# Tuning a nanobody against a RelE/ParE family toxin

The target, a type II toxin-antitoxin RelE/ParE family toxin from the DPANN group: MKIIYTEQSLETLQKMDNSARKIFIKRIEKLATIPQGRHLKFGLPFNVEEVTKQGRIVYLTKEETLYIIRCFATHKEYEKWYKSYK

The starting nanobody: QVQLQESGGGLVQAGGSLRLSCAASGSTSGIVGYGWYRQAPGKEREQVAGISDDGGTYYADSVKGRFTISRDNDTVYLQMNSLKPEDTAVYYCAALYLRTEGSVSLYFYWGQGTQVTVSS

Backbone model:
Amino acid sequence: MKIIYTEQSLETLQKMDNSARKIFIKRIEKLATIPQGRHLKFGLPFNVEEVTKQGRIVYLTKEETLYIIRCFATHKEYEKWYKSYK
Amino acid sequence: QVQLQESGGGLVQAGGSLRLSCAASGSTSGIVGYGWYRQAPGKEREQVAGISDDGGTYYADSVKGRFTISRDNDTVYLQMNSLKPEDTAVYYCAALYLRTEGSVSLYFYWGQGTQVTVSS
């Protein structure tokens, strides 16, 4: 699958330290090799991938393209974001 | 640029039904999902229902079994049955848009809202 990063996802990746960013990039590349369906998460057309116990990748697929929406190093940042998404 | 226009609101007695419509116009091919939201006076806006571009649906617990979201092309509907006074609110249509031209990003577009009032 082709991978495209949203501007917002790049901003969230840039805020991570280098070691965390490498883990997220590796997981994103793995996601692109797996068939993906679209799910409604919290009533929104997002999928969520867990990275470590705390990290989250928010993504969606459209037309055989994997769009990376946000990457959160902590579950707290992820919860703050999705609660503001109304 | 997407515009959303709600219609179908009004005054109805408890136990009654209403059907809301939302017409999307403009550059609609980037829409990945629609939702219906509501806001009652003094309360925070809440999502009532959602539908993805592939047909998956979501309902808040407070409306399951009473409300049905559906889509026909660029028009989204909310069938509201067995209405209760607590369903009184302004109802908003929303669209989640994935822009892929230039920098890739996500936006919500919102309609202006339609009033639903359920009298006891």

The site centers on a toxin loop running from Arg38 to Phe46, which all three nanobody CDRs and the framework reach. CDR3 also covers the toxin's strand residues Ile4, Tyr67 and Ile69, and its helical Tyr85. Nanobody Asp53 forms salt bridges with toxin Arg38 and Lys62.

None of these nanobodies has been made or assayed, so every structure and outcome is a prediction. Each step alters the template, meaning the best design so far, and residues are numbered sequentially rather than by an antibody scheme.

## CDR2 beside toxin Leu40

The first step, G56Q, ranks about level with the starting design. Glycine only grazes toxin Leu40, whereas glutamine rests against it, and nanobody Asp54 meets toxin Arg38. The added contact brings no clear benefit here, so the template keeps glycine.

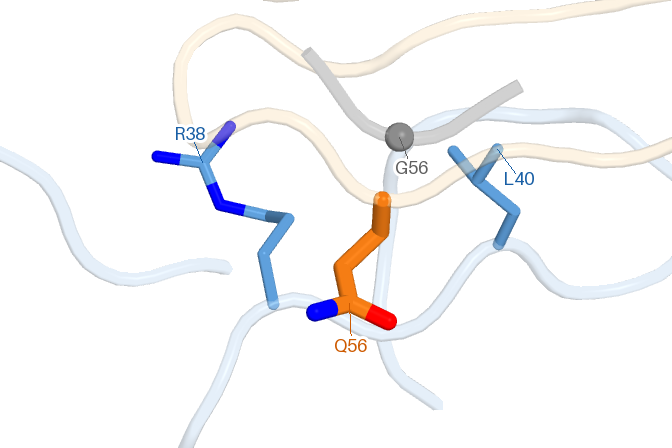
G56Q near toxin Arg38 and Leu40, with the old side chain in gray, the new one in orange and target residues in blue. Dashes in these pictures mark polar contacts in a single prediction; only those that persist from model to model count as bonds in the text.

Next door, T57I is computed to be neutral. Isoleucine, like threonine, hardly reaches toxin Leu40, so its extra hydrophobic surface seems to go unused. A hydrogen bond appears between nanobody Ser103 and toxin Glu7, but the template stands.

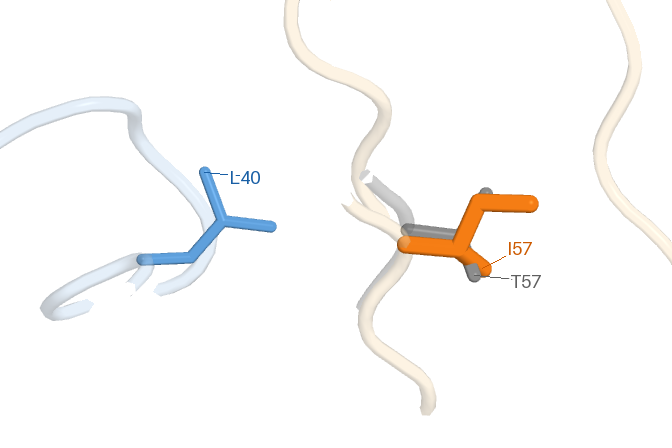
T57I shown with toxin Leu40.

## CDR3 and CDR1 across the hydrophobic surface

L98K+S105D is strongly disfavored by the calculation. In CDR3, Leu98 normally lies against toxin Tyr67, while Ser105 has no lasting partner. With both charged, the model cannot place the nanobody reliably. Losing leucine's nonpolar contact is a plausible cause, though the changes are not separated.

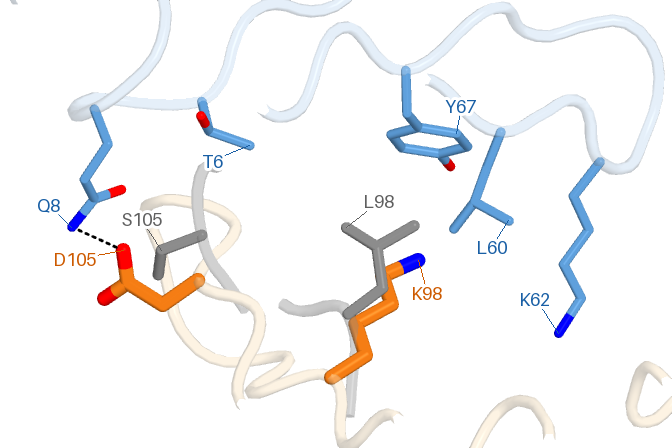
L98K+S105D with toxin Thr6, Gln8, Leu60, Lys62 and Tyr67.

S103R+F108W ranks better and becomes the template. Ser103 only brushes toxin Glu7, but arginine is long enough to lie alongside it and form a salt bridge. Trp108 keeps phenylalanine's contacts with toxin Leu44 and Tyr85, using a broader ring system. Charge pairing and aromatic surface could both help, and neither can be credited alone.

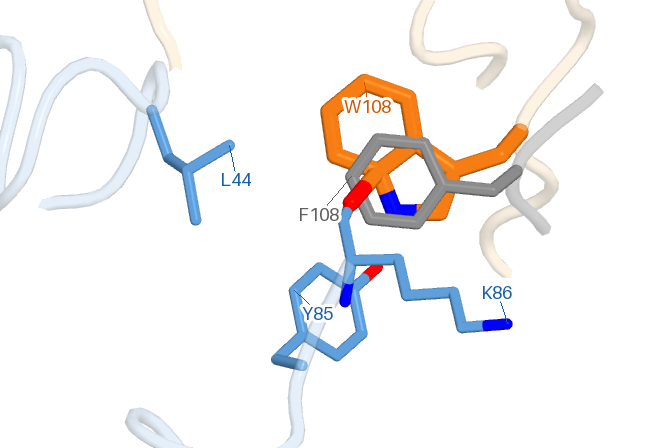
F108W beside toxin Leu44, Tyr85 and Lys86.

In CDR1, V32I underperforms in silico. Valine touches toxin Arg38 and Pro45, while isoleucine retains only Pro45. Although nanobody Tyr37 gains a hydrogen bond to the backbone of toxin Tyr85, the larger side chain appears to fit less well, and valine stays.

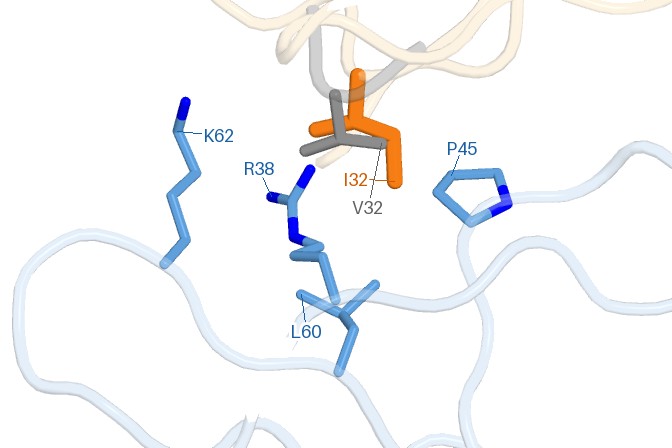
V32I with toxin Arg38, Pro45, Leu60 and Lys62.

L96R is far less likely to bind, by the model. This CDR3 leucine sits against toxin Pro45 and Phe46, and with arginine no dependable arrangement of the complex emerges. Burying a charge against those nonpolar rings is probably too costly.

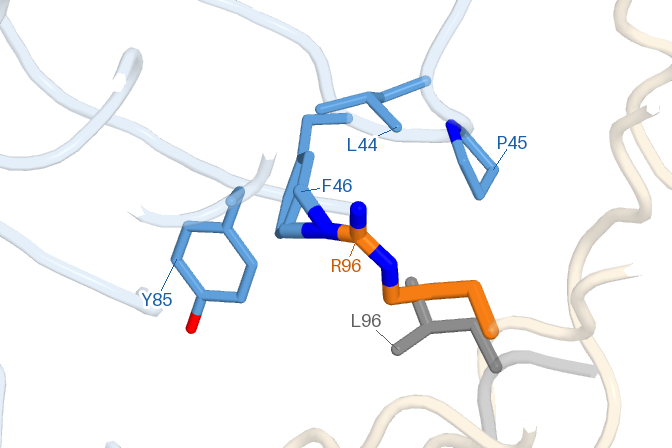
L96R among toxin Leu44, Pro45, Phe46 and Tyr85.

G33W outperforms the template in silico and is carried forward. Glycine leaves toxin Pro45 almost untouched. Tryptophan covers Pro45 and Leu44 and hydrogen-bonds to the backbone of toxin Gly43, a pairing of flat surface and polar group that seems well suited to this loop.

The neighbors adjust too. Nanobody Tyr37 bonds to the backbone of toxin Tyr85, while nanobody Val32, Leu96 and Leu106 let go of toxin Pro45, Phe46 and Ile69, respectively.

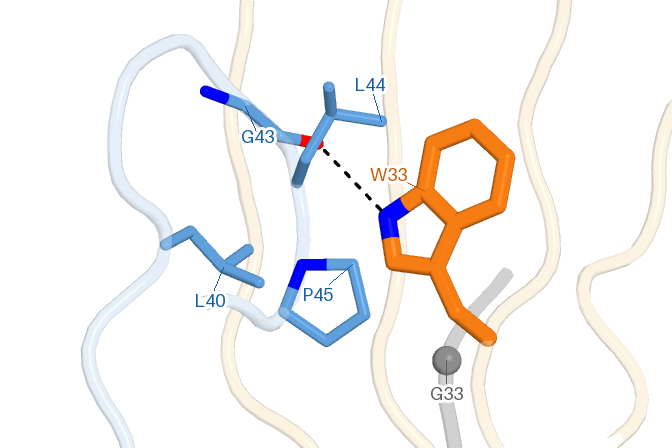
G33W with toxin Leu40, Gly43, Leu44 and Pro45.

## Around toxin Gly43 and Tyr67

The CDR2 change Y58L is computed to be unfavorable. Both side chains touch toxin Gly43, so the contacts do not explain the difference. A flat ring may simply cover the exposed backbone of a glycine better than branched leucine does.

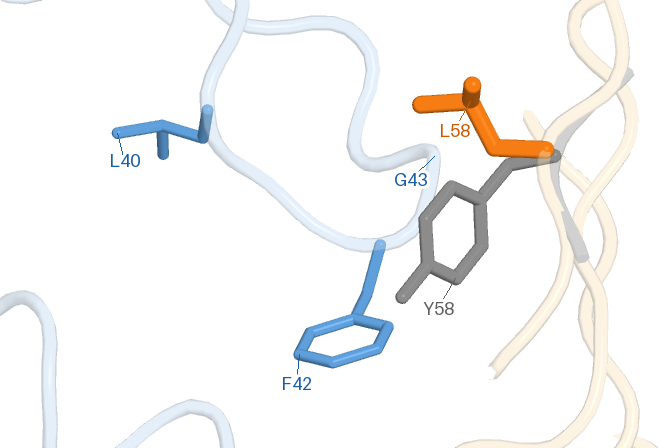
Y58L near toxin Leu40, Phe42 and Gly43.

V32Y+T100A ranks worse. Val32, by now against toxin Lys62, gives way to a tyrosine that reaches toxin Arg38, Pro45 and Leu60. In CDR3, alanine nearly loses the contact that Thr100 makes with toxin Tyr67, and the bond from nanobody Tyr37 to toxin Tyr85 disappears. Either change could be responsible, and both are dropped.

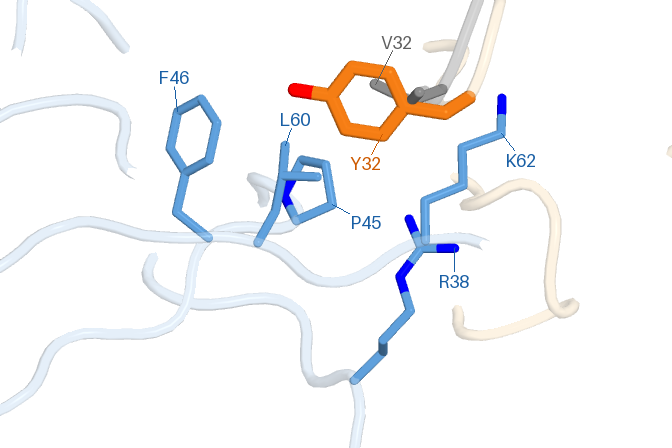
V32Y with toxin Arg38, Pro45, Phe46, Leu60 and Lys62.

T100V makes no appreciable difference to the calculation. Valine has much the same shape as threonine and also leans on toxin Tyr67, which suggests that the hydroxyl is dispensable. The template retains threonine.

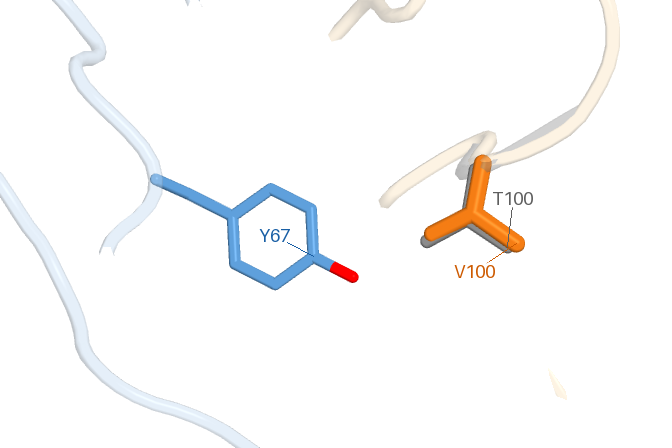
T100V beside toxin Tyr67.

L98Y is computed to be highly unfavorable. Tyrosine keeps leucine's contact with toxin Tyr67 and adds Thr6 and Ile69. Elsewhere, nanobody Tyr58 gains toxin Phe42, but framework Gln47 loses its contact and hydrogen bond with toxin Gly43. The bulky ring may shift how the whole nanobody sits, so touching more residues locally need not mean a better fit.

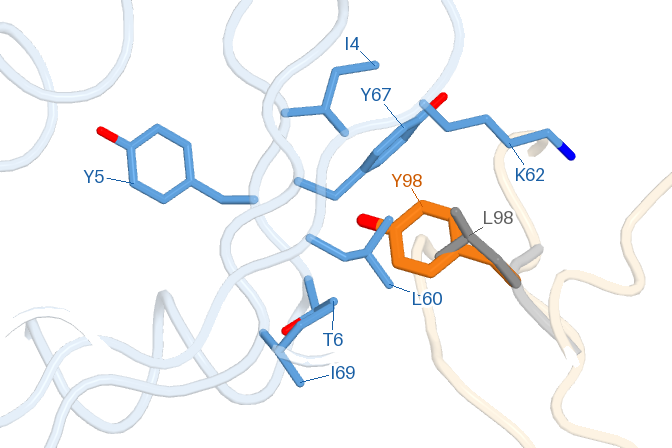
L98Y with toxin Ile4, Tyr5, Thr6, Leu60, Lys62, Tyr67 and Ile69.

## Along the toxin's Arg38 to Phe46 loop

The calculation disfavors S52R+L106R. In CDR2, Ser52 scarcely meets the toxin, while arginine reaches toxin Leu40 but brings a positive charge close to toxin Arg38. In CDR3, Arg106 gives up leucine's contact with toxin Phe46 and finds no stable replacement.

Nanobody Gln47 also moves from toxin Gly43 to the Phe42 backbone, and nanobody Thr100 leaves toxin Tyr67. Repulsion and lost hydrophobic contact are both reasonable suspects.

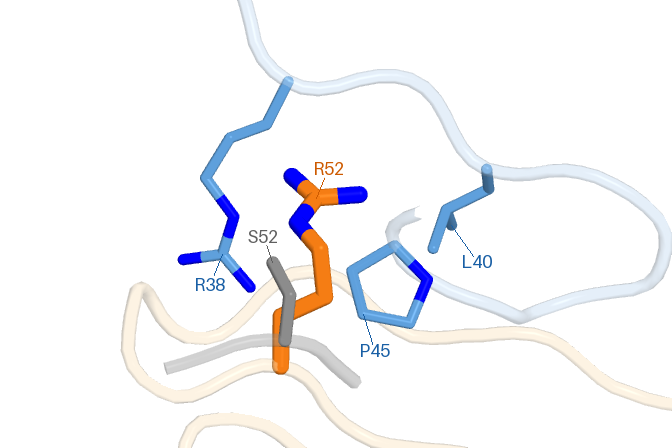
S52R near toxin Arg38, Leu40 and Pro45.

W33V underperforms the template in silico. Valine touches toxin Leu40 and Pro45, but it loses Leu44, and its side chain cannot hydrogen-bond to the Gly43 backbone. Bonds from nanobody Tyr37 and Val104 to the toxin backbone vanish as well. A small hydrophobic group apparently cannot do tryptophan's job.

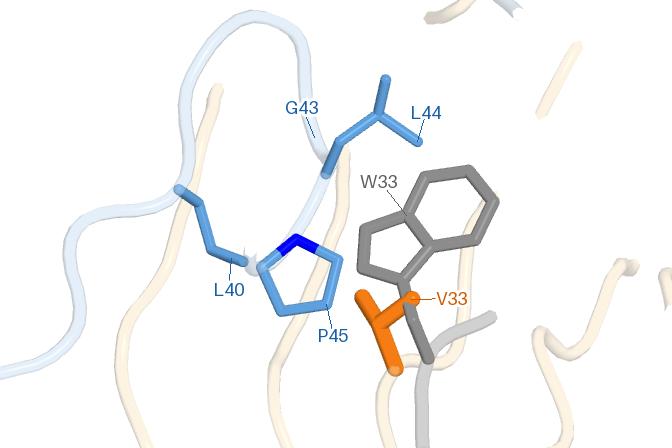
W33V with toxin Leu40, Gly43, Leu44 and Pro45.

## The edges of the site: toxin Glu7 and Arg38

V104S ranks about the same as the template and is not kept. This CDR3 valine contacts toxin Ile4, Thr6 and Tyr67, of which serine holds only Thr6. Both make a backbone-to-backbone hydrogen bond with toxin Glu7, so the main chain may matter more here than the side chain.

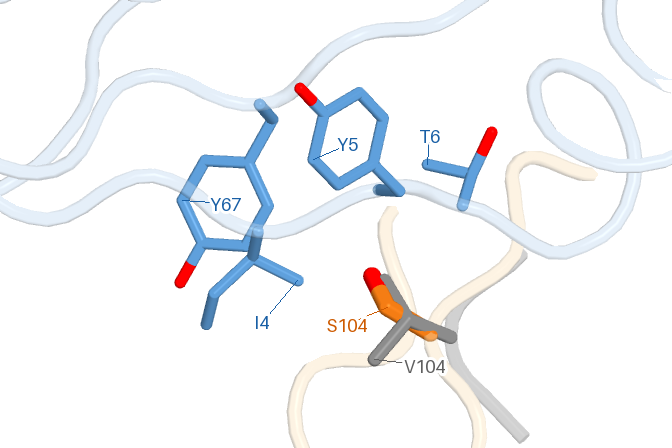
V104S with toxin Ile4, Tyr5, Thr6 and Tyr67.

In CDR2, D54L is neither favored nor disfavored by the calculation. Leucine settles against toxin Arg38, which aspartate only skims, but nanobody Asp53 loses its salt bridge to toxin Lys62. The effects may cancel, and aspartate stays.

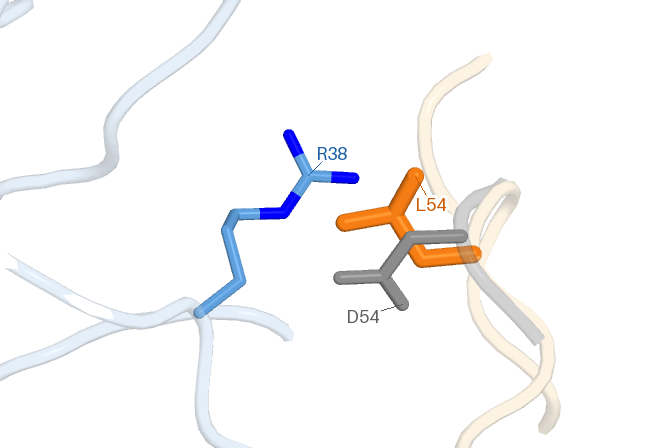
D54L beside toxin Arg38.

G56Q, applied to the current template, ranks far better and is adopted. Where glycine hardly meets toxin Leu40, glutamine lies against it and hydrogen-bonds to the backbone of toxin Arg38. Nanobody Asp54 and Leu106 pick up toxin Arg38 and Ile69, respectively, while Tyr37 loses its bond to the toxin.

The same change is neutral in the first step, where the bond to Arg38 is absent. The intervening G33W and S103R+F108W may position CDR2 so that the amide can reach the backbone. A change's value can depend on the design that receives it.

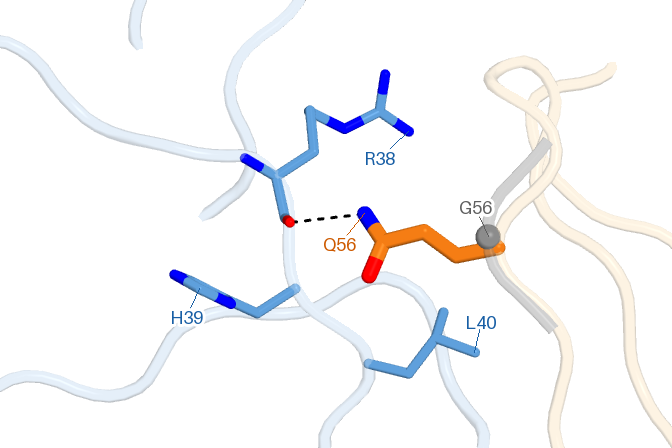
G56Q with toxin Arg38, His39 and Leu40.

S105L is less likely to bind, by the model. Ser105 sits at the fringe of toxin Thr6 and Glu7, and leucine presses against Glu7, a poor chemical partner for a hydrocarbon. Nanobody Trp33 also loses its hydrogen bond to toxin Gly43 despite gaining other contacts. Either effect could contribute.

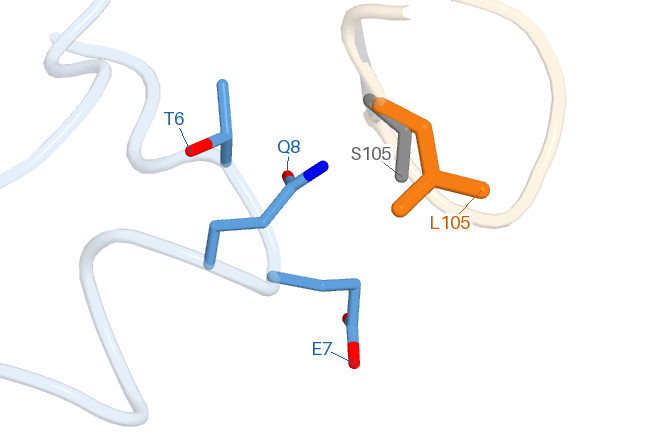
S105L near toxin Thr6, Glu7 and Gln8.

Q56R ranks worse than the template. Arginine preserves glutamine's contact with toxin Leu40 and its bond to the Arg38 backbone, and also lies against Arg38 itself. With no contact lost, the likely drawback is placing two positive charges together.

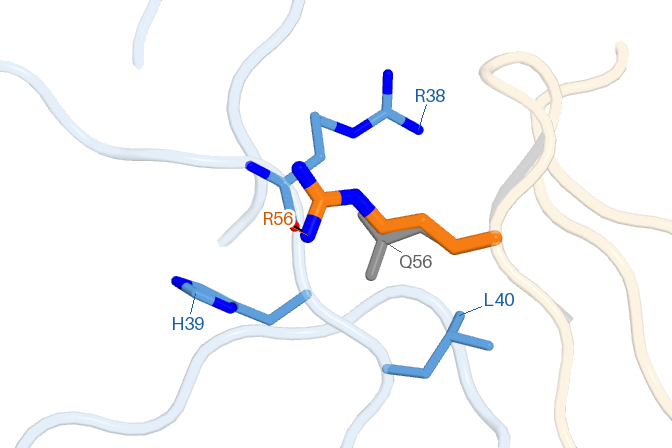
Q56R with toxin Arg38, His39 and Leu40.

## CDR3 over toxin Tyr67

L98R+T100P is heavily disfavored by the calculation. Both original residues rest on toxin Tyr67, and without them the model finds no trustworthy binding arrangement. Arginine adds charge in the neighborhood of toxin Lys62, and proline restricts the loop's backbone. Their effects cannot be separated, but every design that replaces Leu98 ranks far worse.

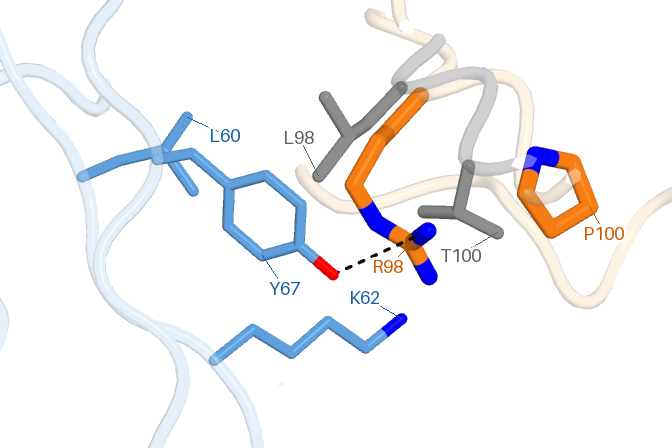
L98R+T100P with toxin Leu60, Lys62 and Tyr67.

## What this toxin wants from a binder

The best design overall carries G33W+G56Q+S103R+F108W: QVQLQESGGGLVQAGGSLRLSCAASGSTSGIVWYGWYRQAPGKEREQVAGISDDGQTYYADSVKGRFTISRDNDTVYLQMNSLKPEDTAVYYCAALYLRTEGRVSLYWYWGQGTQVTVSS

It ranks far better than the starting nanobody, and its interface is predicted with confidence.

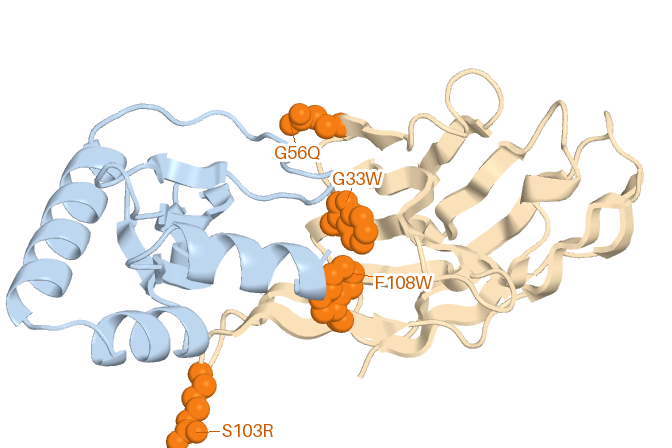
The final complex, with the toxin in pale blue, the nanobody in pale orange and the changed side chains as orange spheres.

The predictions favor a hydrophobic center with well-fitted side chains. That means nanobody Leu96 against toxin Pro45, Leu98 against Tyr67, and Leu106 against Phe46 and Ile69. Along the toxin loop they favor aromatics, with nanobody Trp33 over Leu44 and Pro45, and Tyr58 over Gly43.

Around this center, the model prefers polar groups that meet the toxin's backbone: nanobody Trp33 and Gln47 bond to Gly43, and a neutral Gln56 bonds to Arg38. Charges are complementary, with nanobody Asp53 pairing with toxin Arg38 and Lys62, and Arg103 with toxin Glu7. Arg103 is favored jointly with Trp108, which in the final complex covers toxin Leu44 and Tyr85 and hydrogen-bonds to the latter.

Nanobody positions 54, 57, 100 and 104 tolerate the single changes tried. The predictions argue against charge in the hydrophobic center, arginine beside toxin Arg38, leucine beside toxin Glu7, extra bulk at nanobody positions 32 and 98, and smaller aliphatic replacements for the rings at 33 and 58.